Designing a minibinder for peptidyl-prolyl cis-trans isomerase C

The target is peptidyl-prolyl cis-trans isomerase C from Escherichia coli.

Target sequence: AKTAAALHILVKEEKLALDLLEQIKNGADFGKLAKKHSICPSGKRGGDLGEFRQGQMVPAFDKVVFSCPVLEPTGPLHTQFGYHIIKVLYRN

Starting binder sequence: SVREALRELLRAIRRLFRRHPEYSEEEERELERMAEEYVRRGGEEAAREIRMTLMMMFGSEDAREAIRALRRLVEALRRAQ

Backbone model:
Amino acid sequence: AKTAAALHILVKEEKLALDLLEQIKNGADFGKLAKKHSICPSGKRGGDLGEFRQGQMVPAFDKVVFSCPVLEPTGPLHTQFGYHIIKVLYRN
Amino acid sequence: SVREALRELLRAIRRLFRRHPEYSEEEERELERMAEEYVRRGGEEAAREIRMTLMMMFGSEDAREAIRALRRLVEALRRAQ
């Protein structure tokens, strides 16, 4: 089964997610924004989710992680947890 | 067994919440209910929701023990079919 490693930001409001995504696309440091804004505990580590296997997350998240361009910030993805910004570092 | 695997997961969840006082007892109970319901009804989607909830609330490193316990529970349920 395939695996992926990704950086992640989770926020409650779509407007904030869009603002952060635009900043990242314009060169802002993903990790610093994750530390400042993400409500997920991984934010304290710059959004580092570590490695996970395909099929282990909710379908909407899994679909994005295993289809989006590597190293390009993607989002916002809406789930029951809020709005996600994702940057896949690699896939195996 | 399924009962033993569930017990291990519930213990791991309890230890996690003890280390994270920012979360309420109600949030702990809701996650415990999700695990118990998964055992009652099965379904791969329920397991994925539990795993993602653990990851979103605690991060993959802190939740490692609970995620291992969840994996063992999934395996136990598959064998019991």

All structures and binding effects described here are computer predictions, not measurements.

The first step makes the binder mutations Arg48Ser and Met57Phe, and computed binding goes up. Both lie in helix 3. Arg48 rests against the target's Gln56 and Met57, whereas the small serine meets target Val58. At binder position 57, methionine only grazes target Pro41, but phenylalanine packs against it, as aromatic rings often do with proline, and its backbone hydrogen bonds to target Arg45. Binder Met56 also gains a backbone bond to that arginine, and binder Met55 reaches target Gln56. Both mutations are kept, though their contributions cannot be separated.

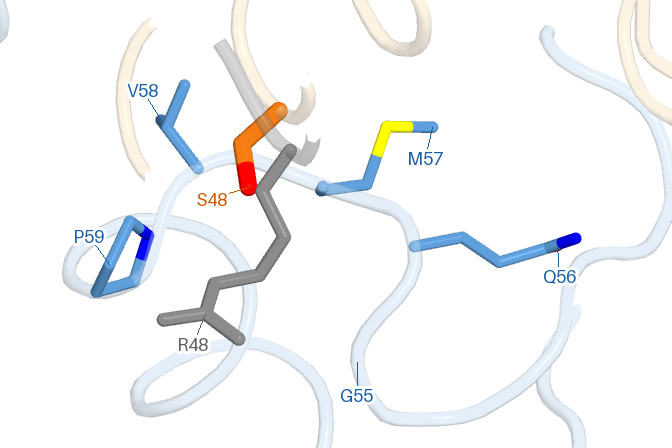
Arg48Ser beside target Gln56, Met57 and Val58, with the old side chain gray, the new one orange and target residues blue. These views use one predicted model apiece and draw its polar contacts as dashes; a bond that most other predictions lack is treated as absent in the text.

Met52Val with Met55Val is predicted to weaken binding greatly. In helix 3, Met52 sits among the target's hydrophobic Met57, Val58, Phe61 and Phe81, while binder Met55 lies against target Phe52, Gln56 and Met57. With the valines, no reliable bound arrangement emerges. A short, branched side chain may fail to reach where methionine does at one site or both. The pair is dropped.

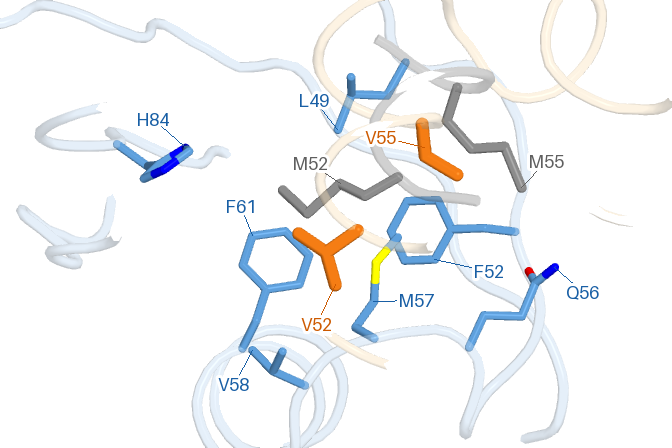
Met52Val and Met55Val with target Phe52, Gln56, Met57, Val58 and Phe61.

Next come Met56Leu and Ser60Ala, and computed binding goes down. Met56, in helix 3, contacts the target's His8, Cys40 and Phe81, and its backbone bonds to target Ser42 and Arg45. Ser60, in the binder's following loop, hydrogen bonds to the backbone of target Leu49 and Glu51. The variant cannot be placed with confidence, so leucine's branching and the missing serine hydroxyl are only possible causes. Neither mutation is kept.

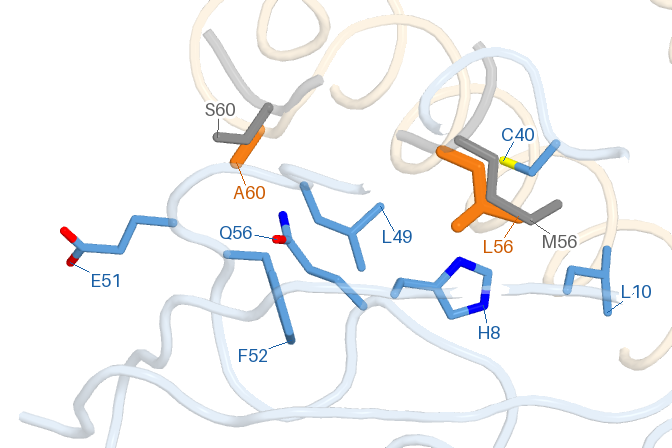
Met56Leu and Ser60Ala with target His8, Cys40, Leu49 and Glu51.

Combining Met55Leu with Ser60Tyr is predicted to weaken binding. Leucine reshapes the side chain facing target Phe52, Gln56 and Met57, and tyrosine puts a bulky ring where serine approaches the target backbone. Crowding in the loop is plausible, but the modelled complex is too uncertain to show it. The best design so far stands.

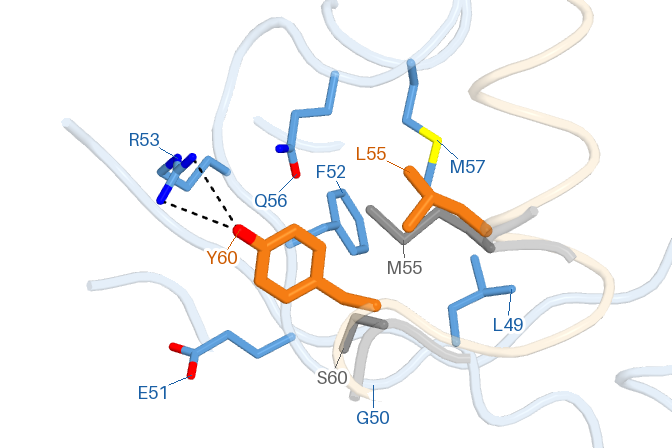
Met55Leu and Ser60Tyr near target Leu49, Glu51, Phe52 and Met57.

With Phe58Gln and Gly59Gln, computed binding goes down. At the end of helix 3, Phe58 only brushes target Arg45, and the binder's loop residue Gly59 lightly touches target Arg45 and Leu49. These faint contacts do not explain the loss, and the variant has no dependable placement. Perhaps the turn needs glycine's backbone freedom. Both mutations are discarded.

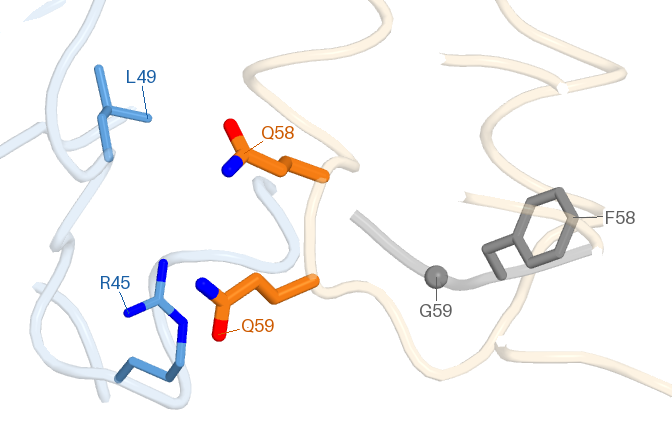
Phe58Gln and Gly59Gln near target Arg45 and Leu49, with the old binder laid onto the new pose.

Arg51Asn and Leu77Ala together are predicted to strengthen binding. In helix 3, asparagine does what arginine does, lying against target Gln56 and hydrogen bonding to its backbone. Binder position 77, in helix 4, has no steady target contact before or after. The contacts therefore leave the gain unexplained, although a shorter side chain might give up less freedom to form the same bond. Both mutations carry forward.

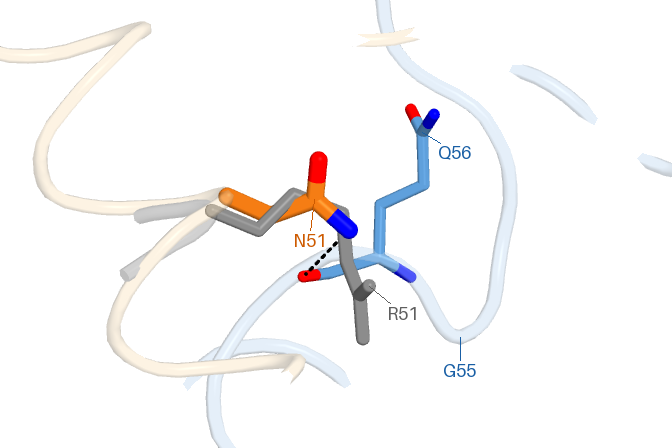
Arg51Asn beside target Gly55 and Gln56.

Met52Phe, made alone, sends computed binding sharply down. Methionine's fit against target Met57, Val58, Phe61 and Phe81 gives way to an uncertain complex. Phenylalanine is also hydrophobic, which suggests that shape matters here: a rigid ring cannot bend to the pocket as methionine can. The binder keeps Met52.

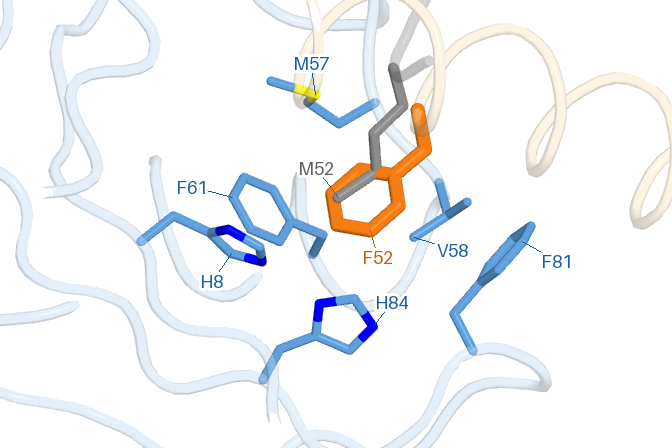
Met52Phe among target Met57, Val58, Phe61 and Phe81.

Ser48Met leaves computed binding about the same. Serine touches just Val58 on the target, while methionine extends along the target stretch from Gly55 to Pro59. Nearby, binder Glu45 gains target Pro59, binder Glu49 trades packing on target Gln80 for Val58, and binder Met55 loses target Gln56. The gains and losses may cancel, so a wider footprint need not help. Serine stays.

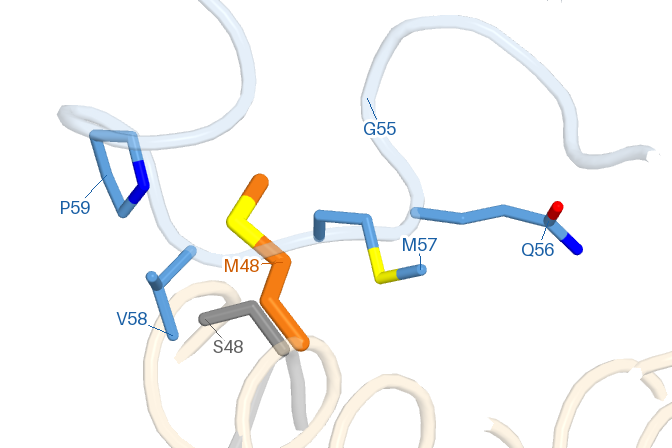
Ser48Met along target Gly55 to Pro59.

Met52Thr is predicted to weaken binding severely. Threonine is short, branched and partly polar, so it probably can neither fill methionine's place against target Phe61 and Phe81 nor satisfy its hydroxyl there. The binder finds no convincing position, and the mutation is set aside.

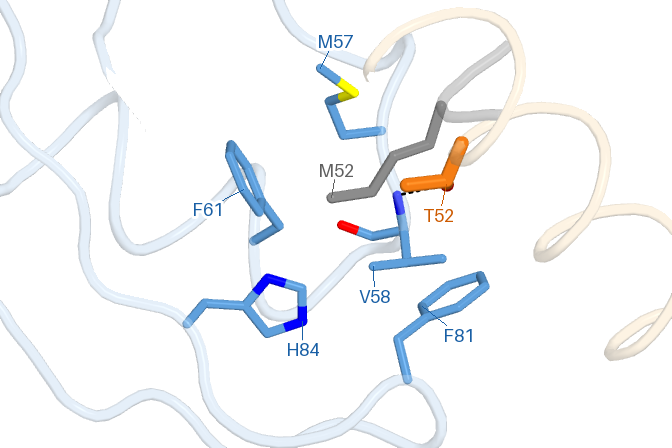
Met52Thr facing target Met57, Val58, Phe61 and Phe81.

The next step pairs Met52Leu with Phe57Ile, and computed binding goes far down. Of methionine's target partners, Leu52 retains only Phe61. Binder Ile57 still meets target Pro41 but lacks the backbone bond to target Arg45. The whole binder shifts: its Glu30 and Met34 arrive at target Phe81 and its Arg33 bonds to target Gln80, while its Glu49 and Asn51 lose their bonds to target Gln80 and Gln56, respectively. The earlier single mutations make position 52 the likelier cause, without clearing isoleucine. Neither is retained.

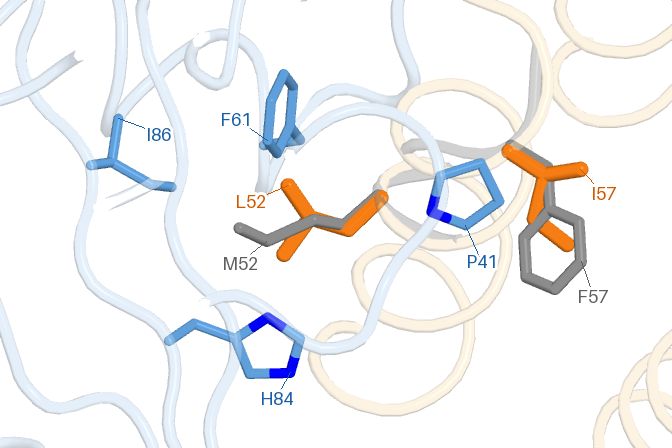
Met52Leu and Phe57Ile with target Pro41, Phe61 and His84, the old binder overlaid on the new pose.

Ser60Asn is predicted to weaken binding. Serine holds the binder loop against the target strand, bonding to the backbone of Leu49 and Glu51 and resting on Gly50. Asparagine bonds to target Gln56 instead, and the binder's Asn51 and Met55 lose some of their contacts. Polarity alone seems insufficient, and serine's small size probably permits the close approach to the strand. Ser60 remains.

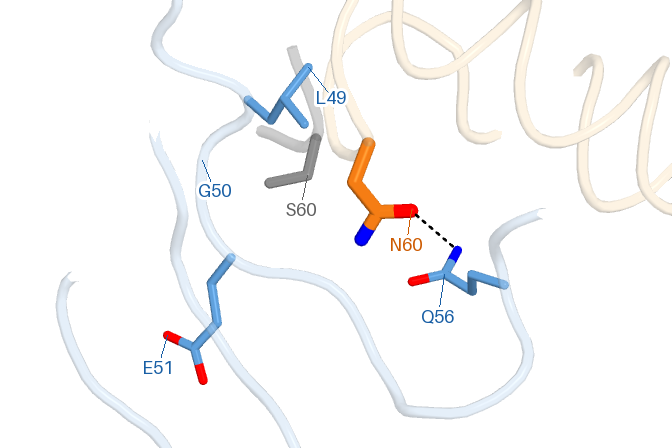
Ser60Asn beside target Leu49, Gly50, Glu51 and Gln56.

With Tyr23Phe and Thr53Ile, computed binding goes down steeply. Tyr23, in a binder loop, leans on target Pro41, and Thr53, in helix 3, just grazes target Phe81. Each mutation removes a hydroxyl, and isoleucine adds bulk. The old contacts do not account for so large a loss, and the new complex is too uncertain to interpret. The pair is rejected.

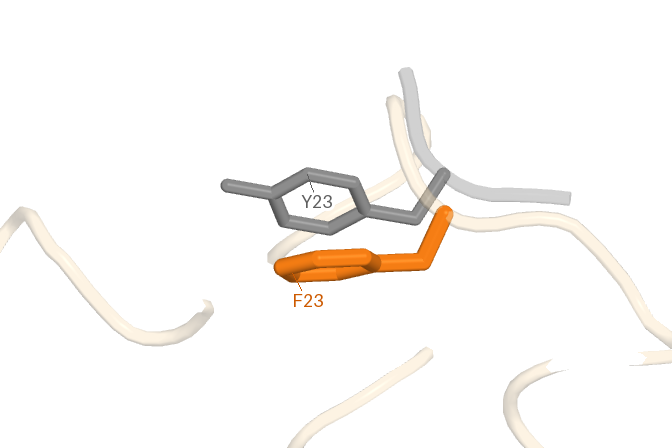
Tyr23Phe with the old binder laid onto the new pose and no target residue close enough to draw.

Ser48Arg with Met55Val is predicted to strengthen binding. The restored arginine lies along target Gly55 to Pro59 and hydrogen bonds to the backbone of target Gly55 and Met57. It covers the same stretch as methionine did at this position, but adds a tip suited to backbone carbonyls. Binder Val55 packs against target Leu49 and Met57, giving up methionine's contacts with target Arg45, Phe52 and Gln56. Both mutations join the best design so far. Since valine is acceptable here, the earlier double valine loss probably arises mainly at position 52.

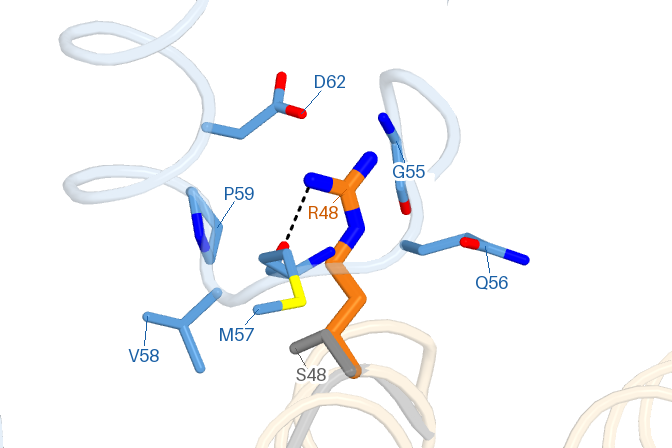
Ser48Arg with target Gly55 to Pro59 and Asp62.

After Phe57Lys, computed binding is essentially unchanged. Lysine barely reaches target Pro41, and the backbone bond to target Arg45 disappears. Binder Tyr23 also leaves that proline and binder Arg48 loses part of its hold, while binder Thr53 gains target Phe81. The contacts do not readily explain this tolerance, but the ring appears dispensable in this design. Phenylalanine is nevertheless retained.

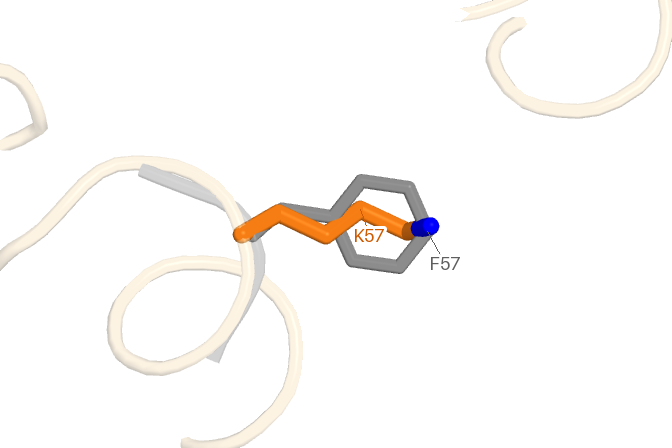
Phe57Lys with the old binder overlaid on the new pose and no target residue near enough to show.

The reversal Val55Met is predicted to weaken binding slightly. Methionine recovers target Phe52 and Gln56 and the backbone bond to target Arg45, but gives up target Leu49. Binder Ser60 also loses a hydrogen bond to that leucine's backbone, while gaining contact with target Glu51. Valine may let the neighboring loop settle a little better, and it stays.

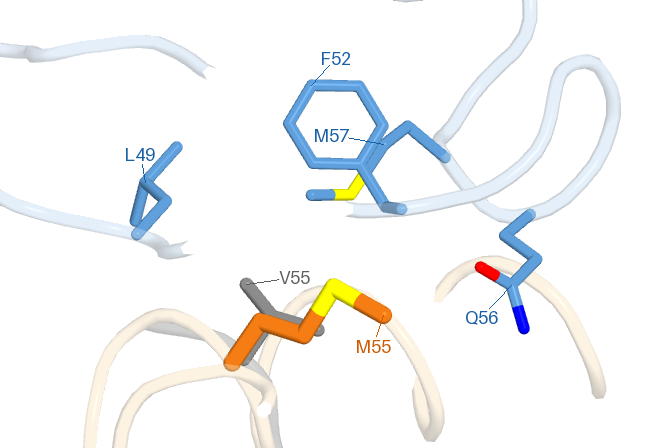
Val55Met among target Leu49, Phe52, Gln56 and Met57.

Asn51Leu together with Phe58Asp takes computed binding far down. Leucine lacks the amide with which asparagine bonds to the backbone of target Gln56. Aspartate might seem a good partner for nearby target Arg45, but a negative charge is generally unfavorable at a helix's C-terminal end. Without a trustworthy bound structure, either mutation could be responsible, and both are dropped.

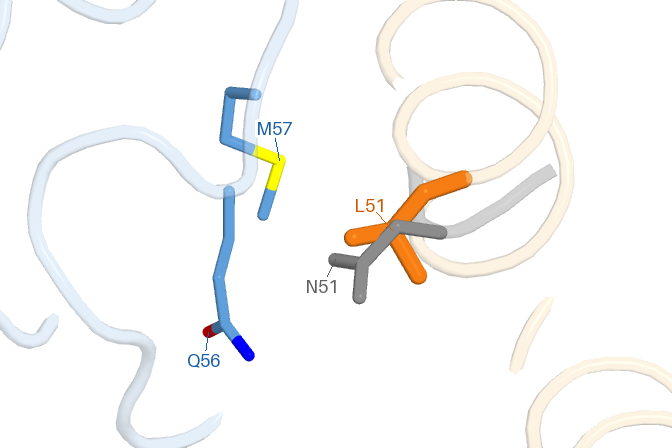
Asn51Leu beside target Gln56 and Met57.

With Glu45Leu alone, computed binding goes up. This helix 3 glutamate hardly touches target Gln80, whereas leucine settles against target Val58 and Pro59. The likely benefit is that a nonpolar side chain now covers a nonpolar patch, extending the hydrophobic interface. Leu45 is carried forward.

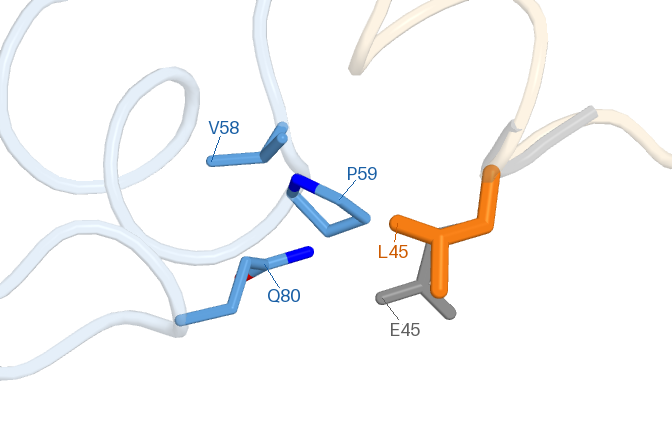
Glu45Leu near target Val58, Pro59 and Gln80.

Arg48Gly and Phe57Trp are predicted to weaken binding greatly. Glycine loses arginine's hydrogen bonds and only skims target Gln56, Met57 and Val58, and it may also loosen the helix. Tryptophan preserves phenylalanine's contacts with target Pro41 and Arg45, although binder Met56 loses its bond to the latter. The contacts point toward glycine as the main cause, but this step does not isolate it. Neither mutation is adopted.

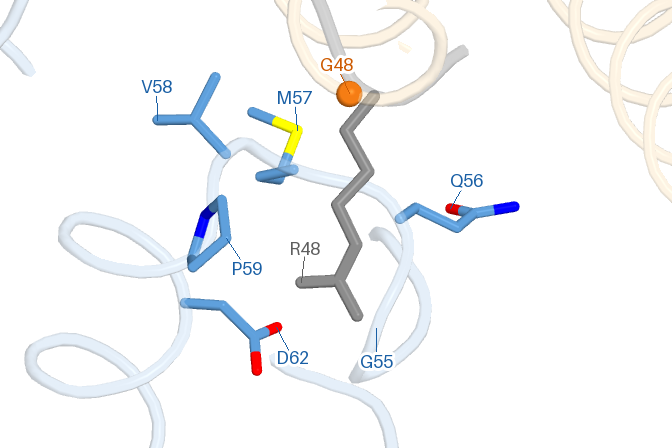
Arg48Gly with target Gly55 to Pro59 and Asp62.

With Glu49Leu and Met52Phe, computed binding goes down. In helix 3, Leu49 exchanges glutamate's hydrogen bond and packing with target Gln80 for contact with target Phe81. Binder Phe52 reaches the same target residues as methionine, but its neighbors adjust: binder Met56 leaves target Phe81 for Leu49 and Phe61, and binder Arg48 loses target Val58. The ring can evidently be accommodated here, perhaps at a cost to the surrounding fit, though the lost glutamate bond may also matter. The pair is not kept.

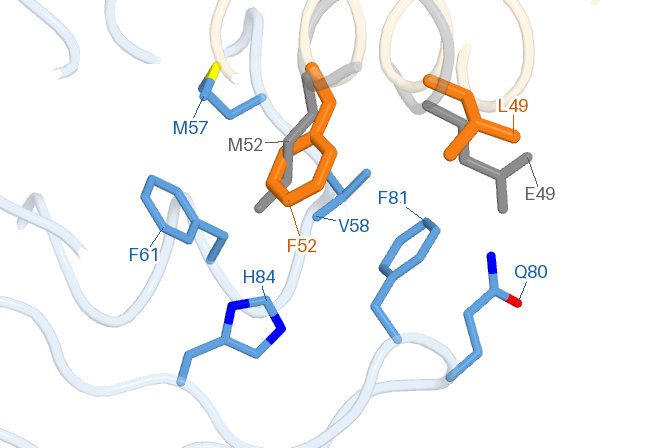
Glu49Leu and Met52Phe with target Met57, Val58, Phe61, Gln80 and Phe81.

The best design overall carries Glu45Leu, Arg51Asn, Met55Val, Met57Phe and Leu77Ala, with Arg48 back as it began. It is predicted to bind far more strongly than the starting design, and its interface is modelled with confidence.

Final binder sequence: SVREALRELLRAIRRLFRRHPEYSEEEERELERMAEEYVRRGGELAAREINMTLVMFFGSEDAREAIRALRRLVEAARRAQ

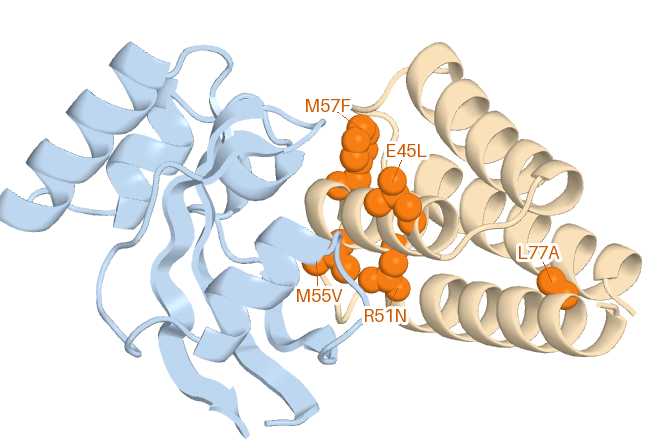
The whole final complex, with the target pale blue, the binder pale orange and side chains that differ from the start as orange spheres.

The predictions favor a binder that presents helix 3 and its following loop to this target. At the center they favor a flexible, unbranched methionine at binder position 52, against target Met57, Val58, Phe61 and Phe81. Nonpolar binder residues surround it: Met56 against target His8, Cys40 and Phe81, Leu45 over target Val58 and Pro59, and Val55, narrowly preferred to methionine, against target Leu49 and Met57. Binder position 57 is more permissive, with phenylalanine and lysine faring alike.

Around this center, the favored designs hydrogen bond to the target's backbone, using a long arginine at binder position 48, asparagine at 51 and a small serine at 60, while binder Glu49 bonds to target Gln80. The clearest things to avoid are replacing the binder's Met52, even with another hydrophobic residue, and enlarging its Ser60. On the less direct evidence of paired mutations, the predictions also argue against glycine at 48 or leucine at 51, and for leaving the binder's Tyr23, Thr53, Met56, Phe58 and Gly59 in place.